Substitutions in a minibinder against L-2-amino-thiazoline-4-carboxylic acid hydrolase

The binder covered a largely helical surface of its target, L-2-amino-thiazoline-4-carboxylic acid hydrolase from Clostridiaceae. Most of that surface lay along a helix near the target's N terminus, where aliphatic and aromatic side chains mingled with basic ones, and the rest belonged to neighboring helices and loops. The binder was a three-helix protein of 91 residues.

Target sequence: MITNIPTKKFSDPKVQILRRGAEYRALFLYHILKALKDHGYEFEMIGREGIFALGRSNRAGFPDTDIPEVFTDTLLEPPGASSMQIERTVLSEKEAKLEFGYCPMCELWQKVTDDQDMIALLCDIAMEVDRGLVDTYPEFTLRLGKRISAGEAVCDFWIRKK

Starting binder sequence: MVLNDSKFTDKDIAKVQKALDRLDVLIDEFIDKMRNDEEADSGVELAKFLDKMMDVIDDVFADVDEDDVDENGFSLKEQFMILFFKGTKVK

Predicted starting complex, target first:
Amino acid sequence: MITNIPTKKFSDPKVQILRRGAEYRALFLYHILKALKDHGYEFEMIGREGIFALGRSNRAGFPDTDIPEVFTDTLLEPPGASSMQIERTVLSEKEAKLEFGYCPMCELWQKVTDDQDMIALLCDIAMEVDRGLVDTYPEFTLRLGKRISAGEAVCDFWIRKK
Amino acid sequence: MVLNDSKFTDKDIAKVQKALDRLDVLIDEFIDKMRNDEEADSGVELAKFLDKMMDVIDDVFADVDEDDVDENGFSLKEQFMILFFKGTKVK
Repeated sequence: MITNIPTKKFSDPKVQILRRGAEYRALFLYHILKALKDHGYEFEMIGREGIFALGRSNRAGFPDTDIPEVFTDTLLEPPGASSMQIERTVLSEKEAKLEFGYCPMCELWQKVTDDQDMIALLCDIAMEVDRGLVDTYPEFTLRLGKRISAGEAVCDFWIRKK
Repeated sequence: MVLNDSKFTDKDIAKVQKALDRLDVLIDEFIDKMRNDEEADSGVELAKFLDKMMDVIDDVFADVDEDDVDENGFSLKEQFMILFFKGTKVK
């Protein structure tokens, strides 16, 4: 059972604007992939390839660094961090862990389908954006663990130095 | 999970909210269509929705000065479009 309920209230309207933008992107992803699936294409492979490339292109917005703290500081900047309730819960010279307390994309997918396996798959495909971004950093490994889309309380995101 | 790094000003926020409020009507209609019409083609209906969305955006941002750009060279209308298609302000 997905229980994606925001636990923090933010008065800054930019937080809600970013959440709505993420919901629209989630809607586009769902319907594009559904159209591919309905027409018999390898929708998962095609989707992962495109979203991975998007992730690599996001490198331009991130600093040149091999320090987990510096990298994850970029993800913690408000209002973006607030939109997903991101907190850094582990930090050392060699690793950082982020926990995401709310997922606007998952919120949208629950509105458009009752297929829980599809929601979990959509989330994993969307996470290719994180895999693609981190792929541009030769010093880091990424682990994506817990998933709100799989019924966990948070999503977690681990960056470790090799 | 990719963050959208928006730097909208407070007065820009009102125009953006106006656009989103109008788009929310369209998205609710689209979602209802897709859930209630089993024969509807997702790609066709998405294309129709995107056309209507662009009409709303063009209308709401019609009075925006296209020369009034942010540090990345994006007008308010372009910044709004980035919310939906890229999630970051990178040309």

All structures and effects described here were predicted by computation, and none was checked by experiment. Each mutant was built on the best design up to that point, called the template, and was compared with it.

1. The first mutant was L20Y/G87Y. Binder Leu20, in helix 1, lay against target Ile17 and Arg20 and made a backbone hydrogen bond with the latter, while binder Gly87, in a loop, only grazed target Arg25. The pair was predicted to weaken binding and was dropped. Neither tyrosine could be placed reliably, so the contacts offered no explanation, and the loss could not be assigned to either one.

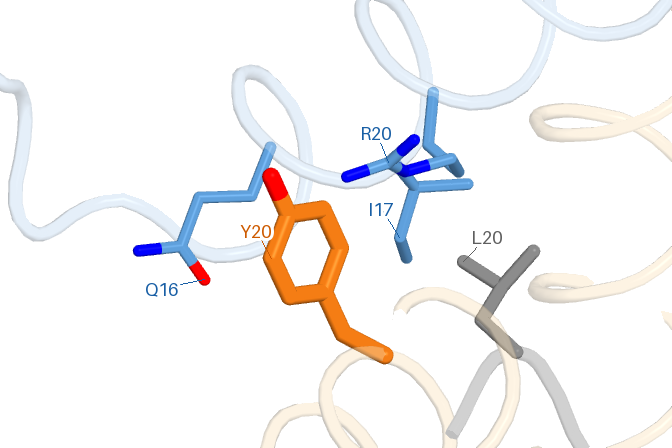
L20Y beside target Gln16, Ile17 and Arg20, with the old side chain in gray, the new one in orange and target residues in blue. Dashes in these pictures mark polar contacts in a single prediction; the description keeps to bonds found in a majority of the models.

2. S42N replaced a serine in binder helix 2 that hydrogen-bonded to target His31. Predicted affinity was about the same, and the starting design remained the template. Asn42 kept that bond and also reached the histidine's backbone, while binder Ile31 gained contact with target Lys111. A longer neutral polar group apparently offered little that serine had not already supplied.

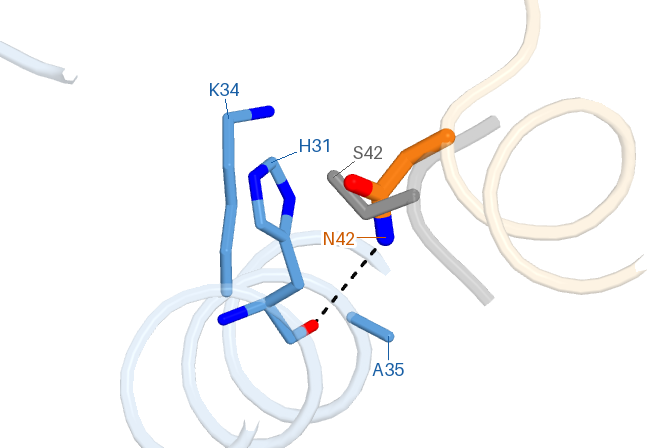
S42N with target His31, Lys34 and Ala35.

3. S42D exchanged the same serine, the partner of target His31, for aspartate. This mutant was strongly favored by the calculation and became the template. Asp42 hydrogen-bonded to His31, rested against it and formed a salt bridge with target Lys34, although it also came near the like charge of target Asp38. The binder shifted, bringing its Phe8 onto target Pro13, its Leu20 onto target Gln16 and its Ile31 onto target Lys111, while its Ile13 and Gln17 lost contacts. Because the similarly sized asparagine had made no difference, pairing a negative charge with Lys34 was the likeliest source of the gain.

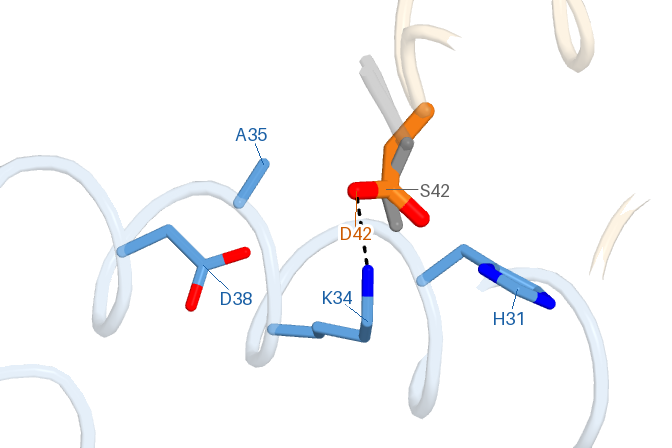
S42D with target His31, Lys34, Ala35 and Asp38.

4. I31Y/F49W enlarged two hydrophobic binder residues. Ile31, in helix 1, touched target Lys111 and Val112, and Phe49, in helix 2, sat against target Tyr24 and Leu27. Predicted affinity was much lower, so the template was kept. Trp49 had the same partners as the phenylalanine, but Tyr31 retained only Val112. Nearby, binder Arg35 lost its hold on target Lys111, Val112 and Asp114. The added bulk may have displaced this arginine, which lay a helical turn from position 31, though the two substitutions were never separated.

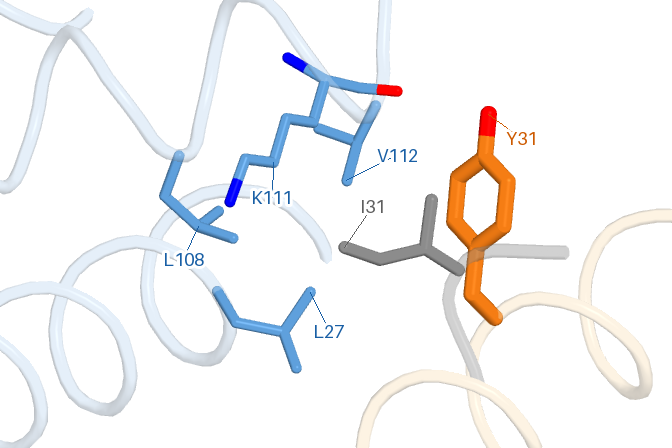
I31Y with target Leu27, Leu108, Lys111 and Val112.

5. D5M altered the binder's N-terminal loop, where Asp5 made only glancing contact with target Lys14. The substitution was predicted to impair binding, and the template stayed as it was. Met5 settled against target Lys14 and Leu18 as the binder moved. Binder Leu20 and Leu23 gained contact with target Tyr24, but binder Phe8 left target Pro13 and Lys14, and Leu20 left target Gln16. On this template, accommodating the methionine seemed to cost more than its hydrophobic contacts returned.

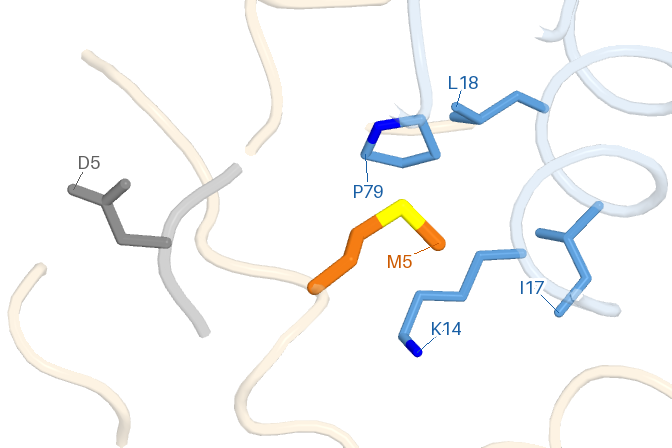
D5M with target Lys14, Ile17, Leu18 and Pro79, the old binder overlaid on the new pose.

6. L3D put an acid in the same loop in place of binder Leu3, which had no persistent target contact in the template. Predicted affinity was essentially unchanged, and leucine was retained. Asp3 found no lasting partner either, which probably explained why so large a change in chemistry mattered so little.

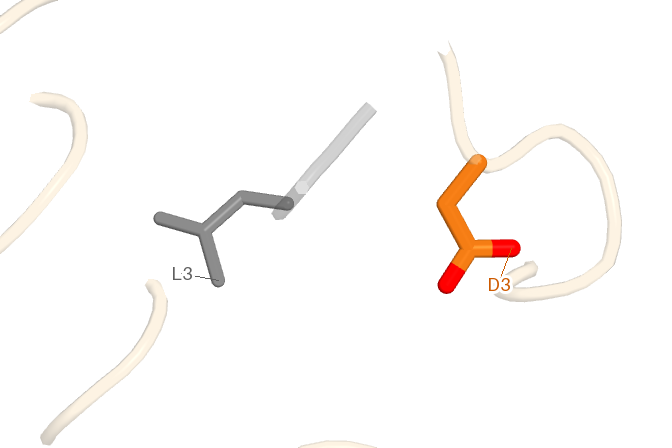
L3D, with the old binder overlaid on the new pose and no target residue near enough to draw.

7. L3R/D5N changed both the unengaged binder Leu3 and the Asp5 that brushed target Lys14. The mutant was neither favored nor disfavored by the calculation and was not carried forward. Arg3 made no steady contact, Asn5 formed a backbone hydrogen bond with Lys14, and binder Ile13 regained target Pro13. Position 3 thus appeared indifferent to charge, and position 5 seemed to accept a small polar residue whether charged or neutral.

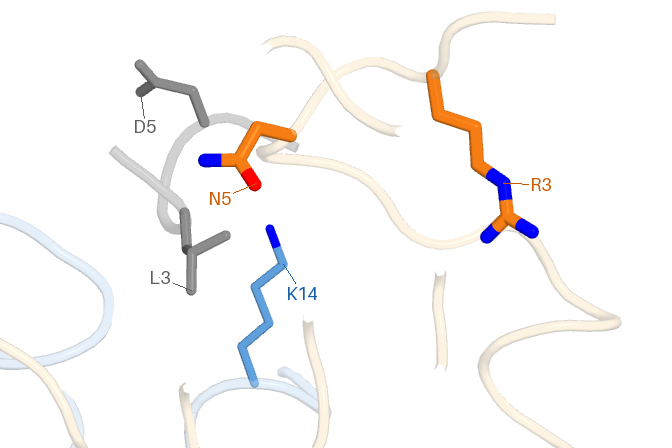
L3R/D5N with target Lys14, the old binder overlaid on the new pose.

8. V16M/R35Q changed two sites in binder helix 1. Val16 touched target Ile17, while Arg35 hydrogen-bonded to the backbone of target Lys111, lay along Val112 and formed a salt bridge with Asp114. The combination was predicted to weaken binding and was set aside. Met16 kept Ile17 and added target Pro13, but Gln35 scarcely reached Lys111 and Val112, and binder Ile31 lost Lys111. Glutamine is shorter than arginine and uncharged, so the missing polar interactions were a plausible cause, although a cost from Met16 could not be excluded.

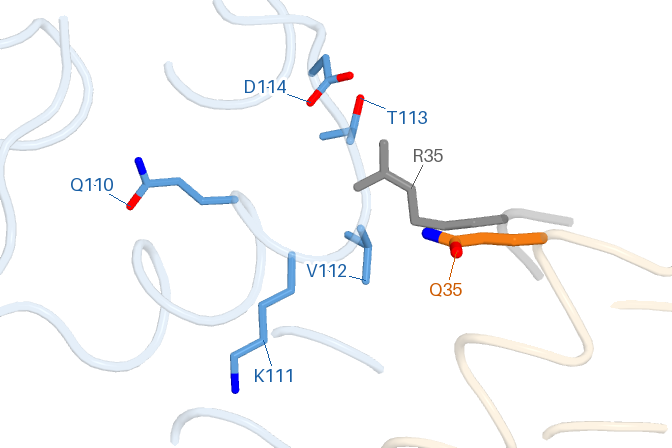
R35Q with target Gln110, Lys111, Val112, Thr113 and Asp114.

9. V16Y/F84Y introduced two tyrosines. Binder Val16 contacted target Ile17, and binder Phe84, in helix 3, covered target Ile17, Arg20, Gly21 and Tyr24 and made a backbone hydrogen bond with Arg25. Predicted affinity stayed about level, and neither substitution was kept. Both tyrosines reproduced the old contacts, and new ones elsewhere, including binder Leu50 against target Tyr24, brought no net benefit. There seemed to be room for the added atoms, but neither hydroxyl found a hydrogen-bonding partner on the target.

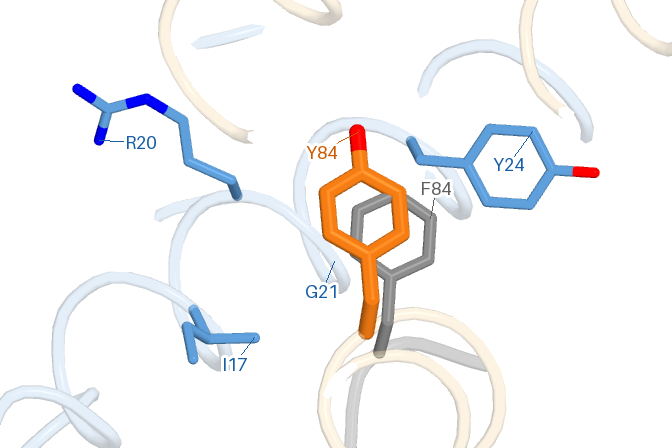
F84Y with target Ile17, Arg20, Gly21 and Tyr24.

10. D5F placed an aromatic ring at binder Asp5, which was still only marginally in touch with target Lys14. It was strongly disfavored by the calculation and was discarded. Phe5 spread over target Lys14, Ile17, Leu18 and Pro79, and the binder shifted. Its Ile13 gained target Pro13, Lys14 and Ile17, while its Phe8 and Leu20 lost the same contacts as with D5M. A large hydrophobic residue here may have imposed a position that suited the rest of this template poorly, with the rigid ring harder to accommodate than methionine.

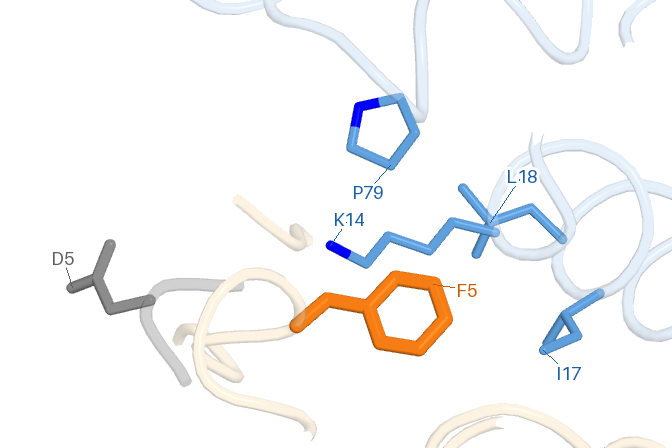
D5F with target Lys14, Ile17, Leu18 and Pro79, the old binder overlaid on the new pose.

11. D5M/F84V replaced binder Asp5, at the fringe of target Lys14, together with binder Phe84, whose ring lay across target Ile17, Arg20, Gly21 and Tyr24. The pair was predicted to improve binding and became the template. Met5 contacted target Lys14, Ile17 and Leu18, whereas Val84 touched only Tyr24 and lacked the backbone bond to target Arg25. In the shifted pose, binder Val2 reached target Gly61, and binder Ile13 met target Pro13 and Ile17. Binder Phe8 again lost its contacts, so that loss alone could not explain the earlier results at position 5. Since D5M by itself had been disfavored, F84V made the difference in this background, perhaps by leaving room for the pose that methionine promoted. Valine was not tried without Met5.

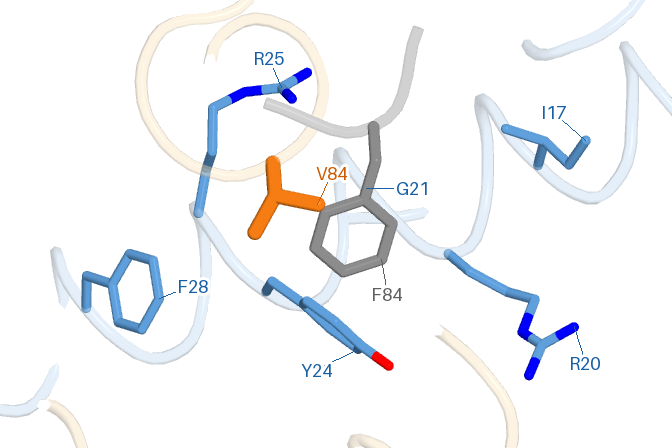
F84V with target Ile17, Arg20, Gly21, Tyr24, Arg25 and Phe28.

12. D24L replaced binder Asp24, a helix 1 residue that formed a salt bridge with target Arg20 and hydrogen bonds with target Tyr24. Predicted affinity was far lower, and aspartate stayed. Leu24 hardly met either residue, and binder Arg35 slipped off target Val112. Leucine's side chain can neither pair with a charge nor accept a hydrogen bond, so it probably removed a polar anchor without supplying useful packing.

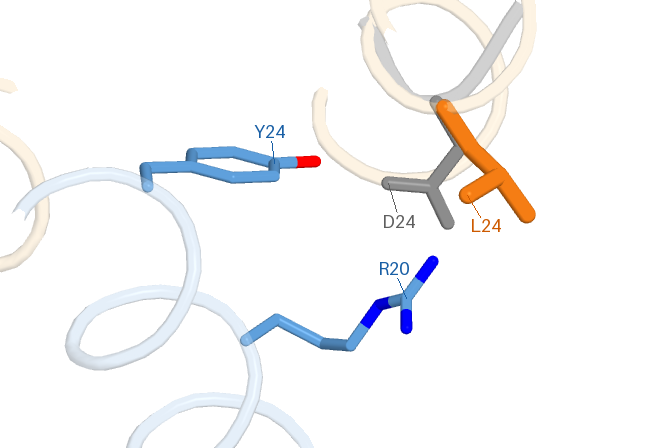
D24L with target Arg20 and Tyr24.

13. I27A shortened binder Ile27, which sat in helix 1 against target Tyr24 and Leu27. The substitution was predicted to strengthen binding and entered the template. Ala27 touched only Tyr24, and a backbone hydrogen bond with that tyrosine passed from binder Leu20 to binder Leu23. The smaller side chain may have let the tyrosine settle more comfortably against the helix, though the contacts alone did not establish this.

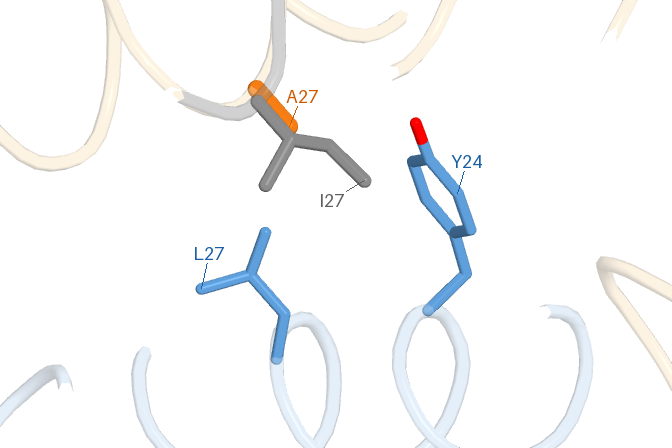
I27A with target Tyr24 and Leu27.

14. K91R changed the binder's C-terminal lysine, which skimmed target Glu77, Pro78 and Pro79. There was no appreciable change in predicted affinity, and lysine was kept. Arg91 lay against target Met84, Phe100 and Val129, with a salt bridge to Asp130 and a backbone hydrogen bond with Arg25. Binder Leu83 gained target Ile17 and Leu18, but binder Val90 left target Leu18 and Pro79. The tail appeared to have traded one arrangement for another of similar worth.

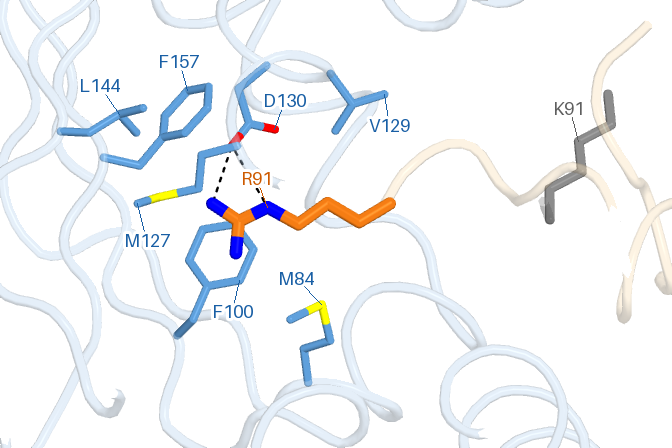
K91R with target Met84, Phe100, Val129, Asp130 and their neighbors, the old binder overlaid on the new pose.

15. K89R altered the same tail, where binder Lys89 rested on target Phe62, Thr74 and Glu77, hydrogen-bonded to the Thr74 backbone and formed a salt bridge with Glu77. Predicted affinity was comparable, leaving the template unchanged. Arg89 kept the salt bridge and the contacts with Phe62 and Thr74, but bonded to the backbone of target Gly61 instead. Either long, positively charged side chain seemed to suit this site.

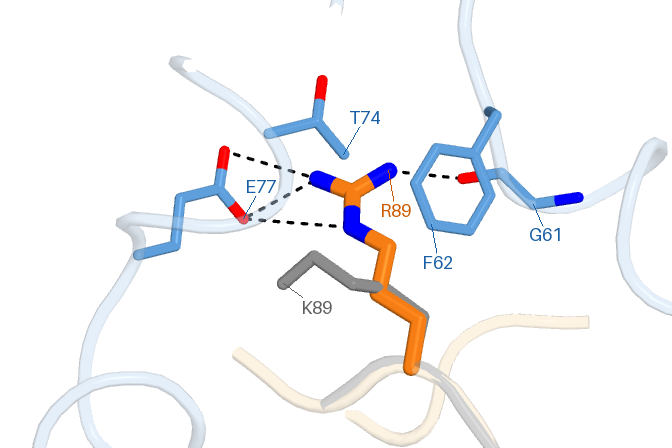
K89R with target Gly61, Phe62, Thr74 and Glu77.

The best design overall was mutant 13, which carried D5M/I27A/S42D/F84V. Its predicted affinity was much higher than that of the starting design, and its interface was modelled with confidence.

Final binder sequence: MVLNMSKFTDKDIAKVQKALDRLDVLADEFIDKMRNDEEADDGVELAKFLDKMMDVIDDVFADVDEDDVDENGFSLKEQFMILVFKGTKVK

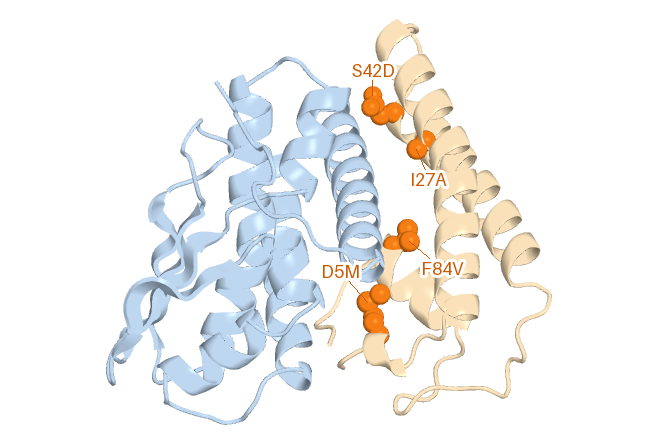
The whole final complex, with the target in pale blue, the binder in pale orange and the side chains that differ from the start as orange spheres.

Overall, the predictions favored a hydrophobic face supported by well-placed charges. Binder Ile13, Val16 and Leu20 covered target Ile17, while binder Phe30, Phe49, Leu50, Met53 and Phe85 gathered around target Tyr24, Leu27 and Phe28, though most of these binder positions were never varied. The clearest preferences were for aspartate at binder position 24, facing target Arg20 and Tyr24, and at position 42, facing target His31 and Lys34. Binder Arg35 opposite target Asp114 also appeared valuable, on the evidence of double mutants, and either lysine or arginine served at position 89 beside target Glu77.

Next to target Tyr24, the predictions favored small binder side chains: alanine at 27, and valine at 84 in the company of Met5. They disfavored leucine at 24, a large hydrophobic residue at 5 while Phe84 remained, and the pairs L20Y/G87Y, I31Y/F49W and V16M/R35Q. Binder positions 3 and 91 tolerated the changes tried, and extra contacts alone were a poor guide to higher predicted affinity.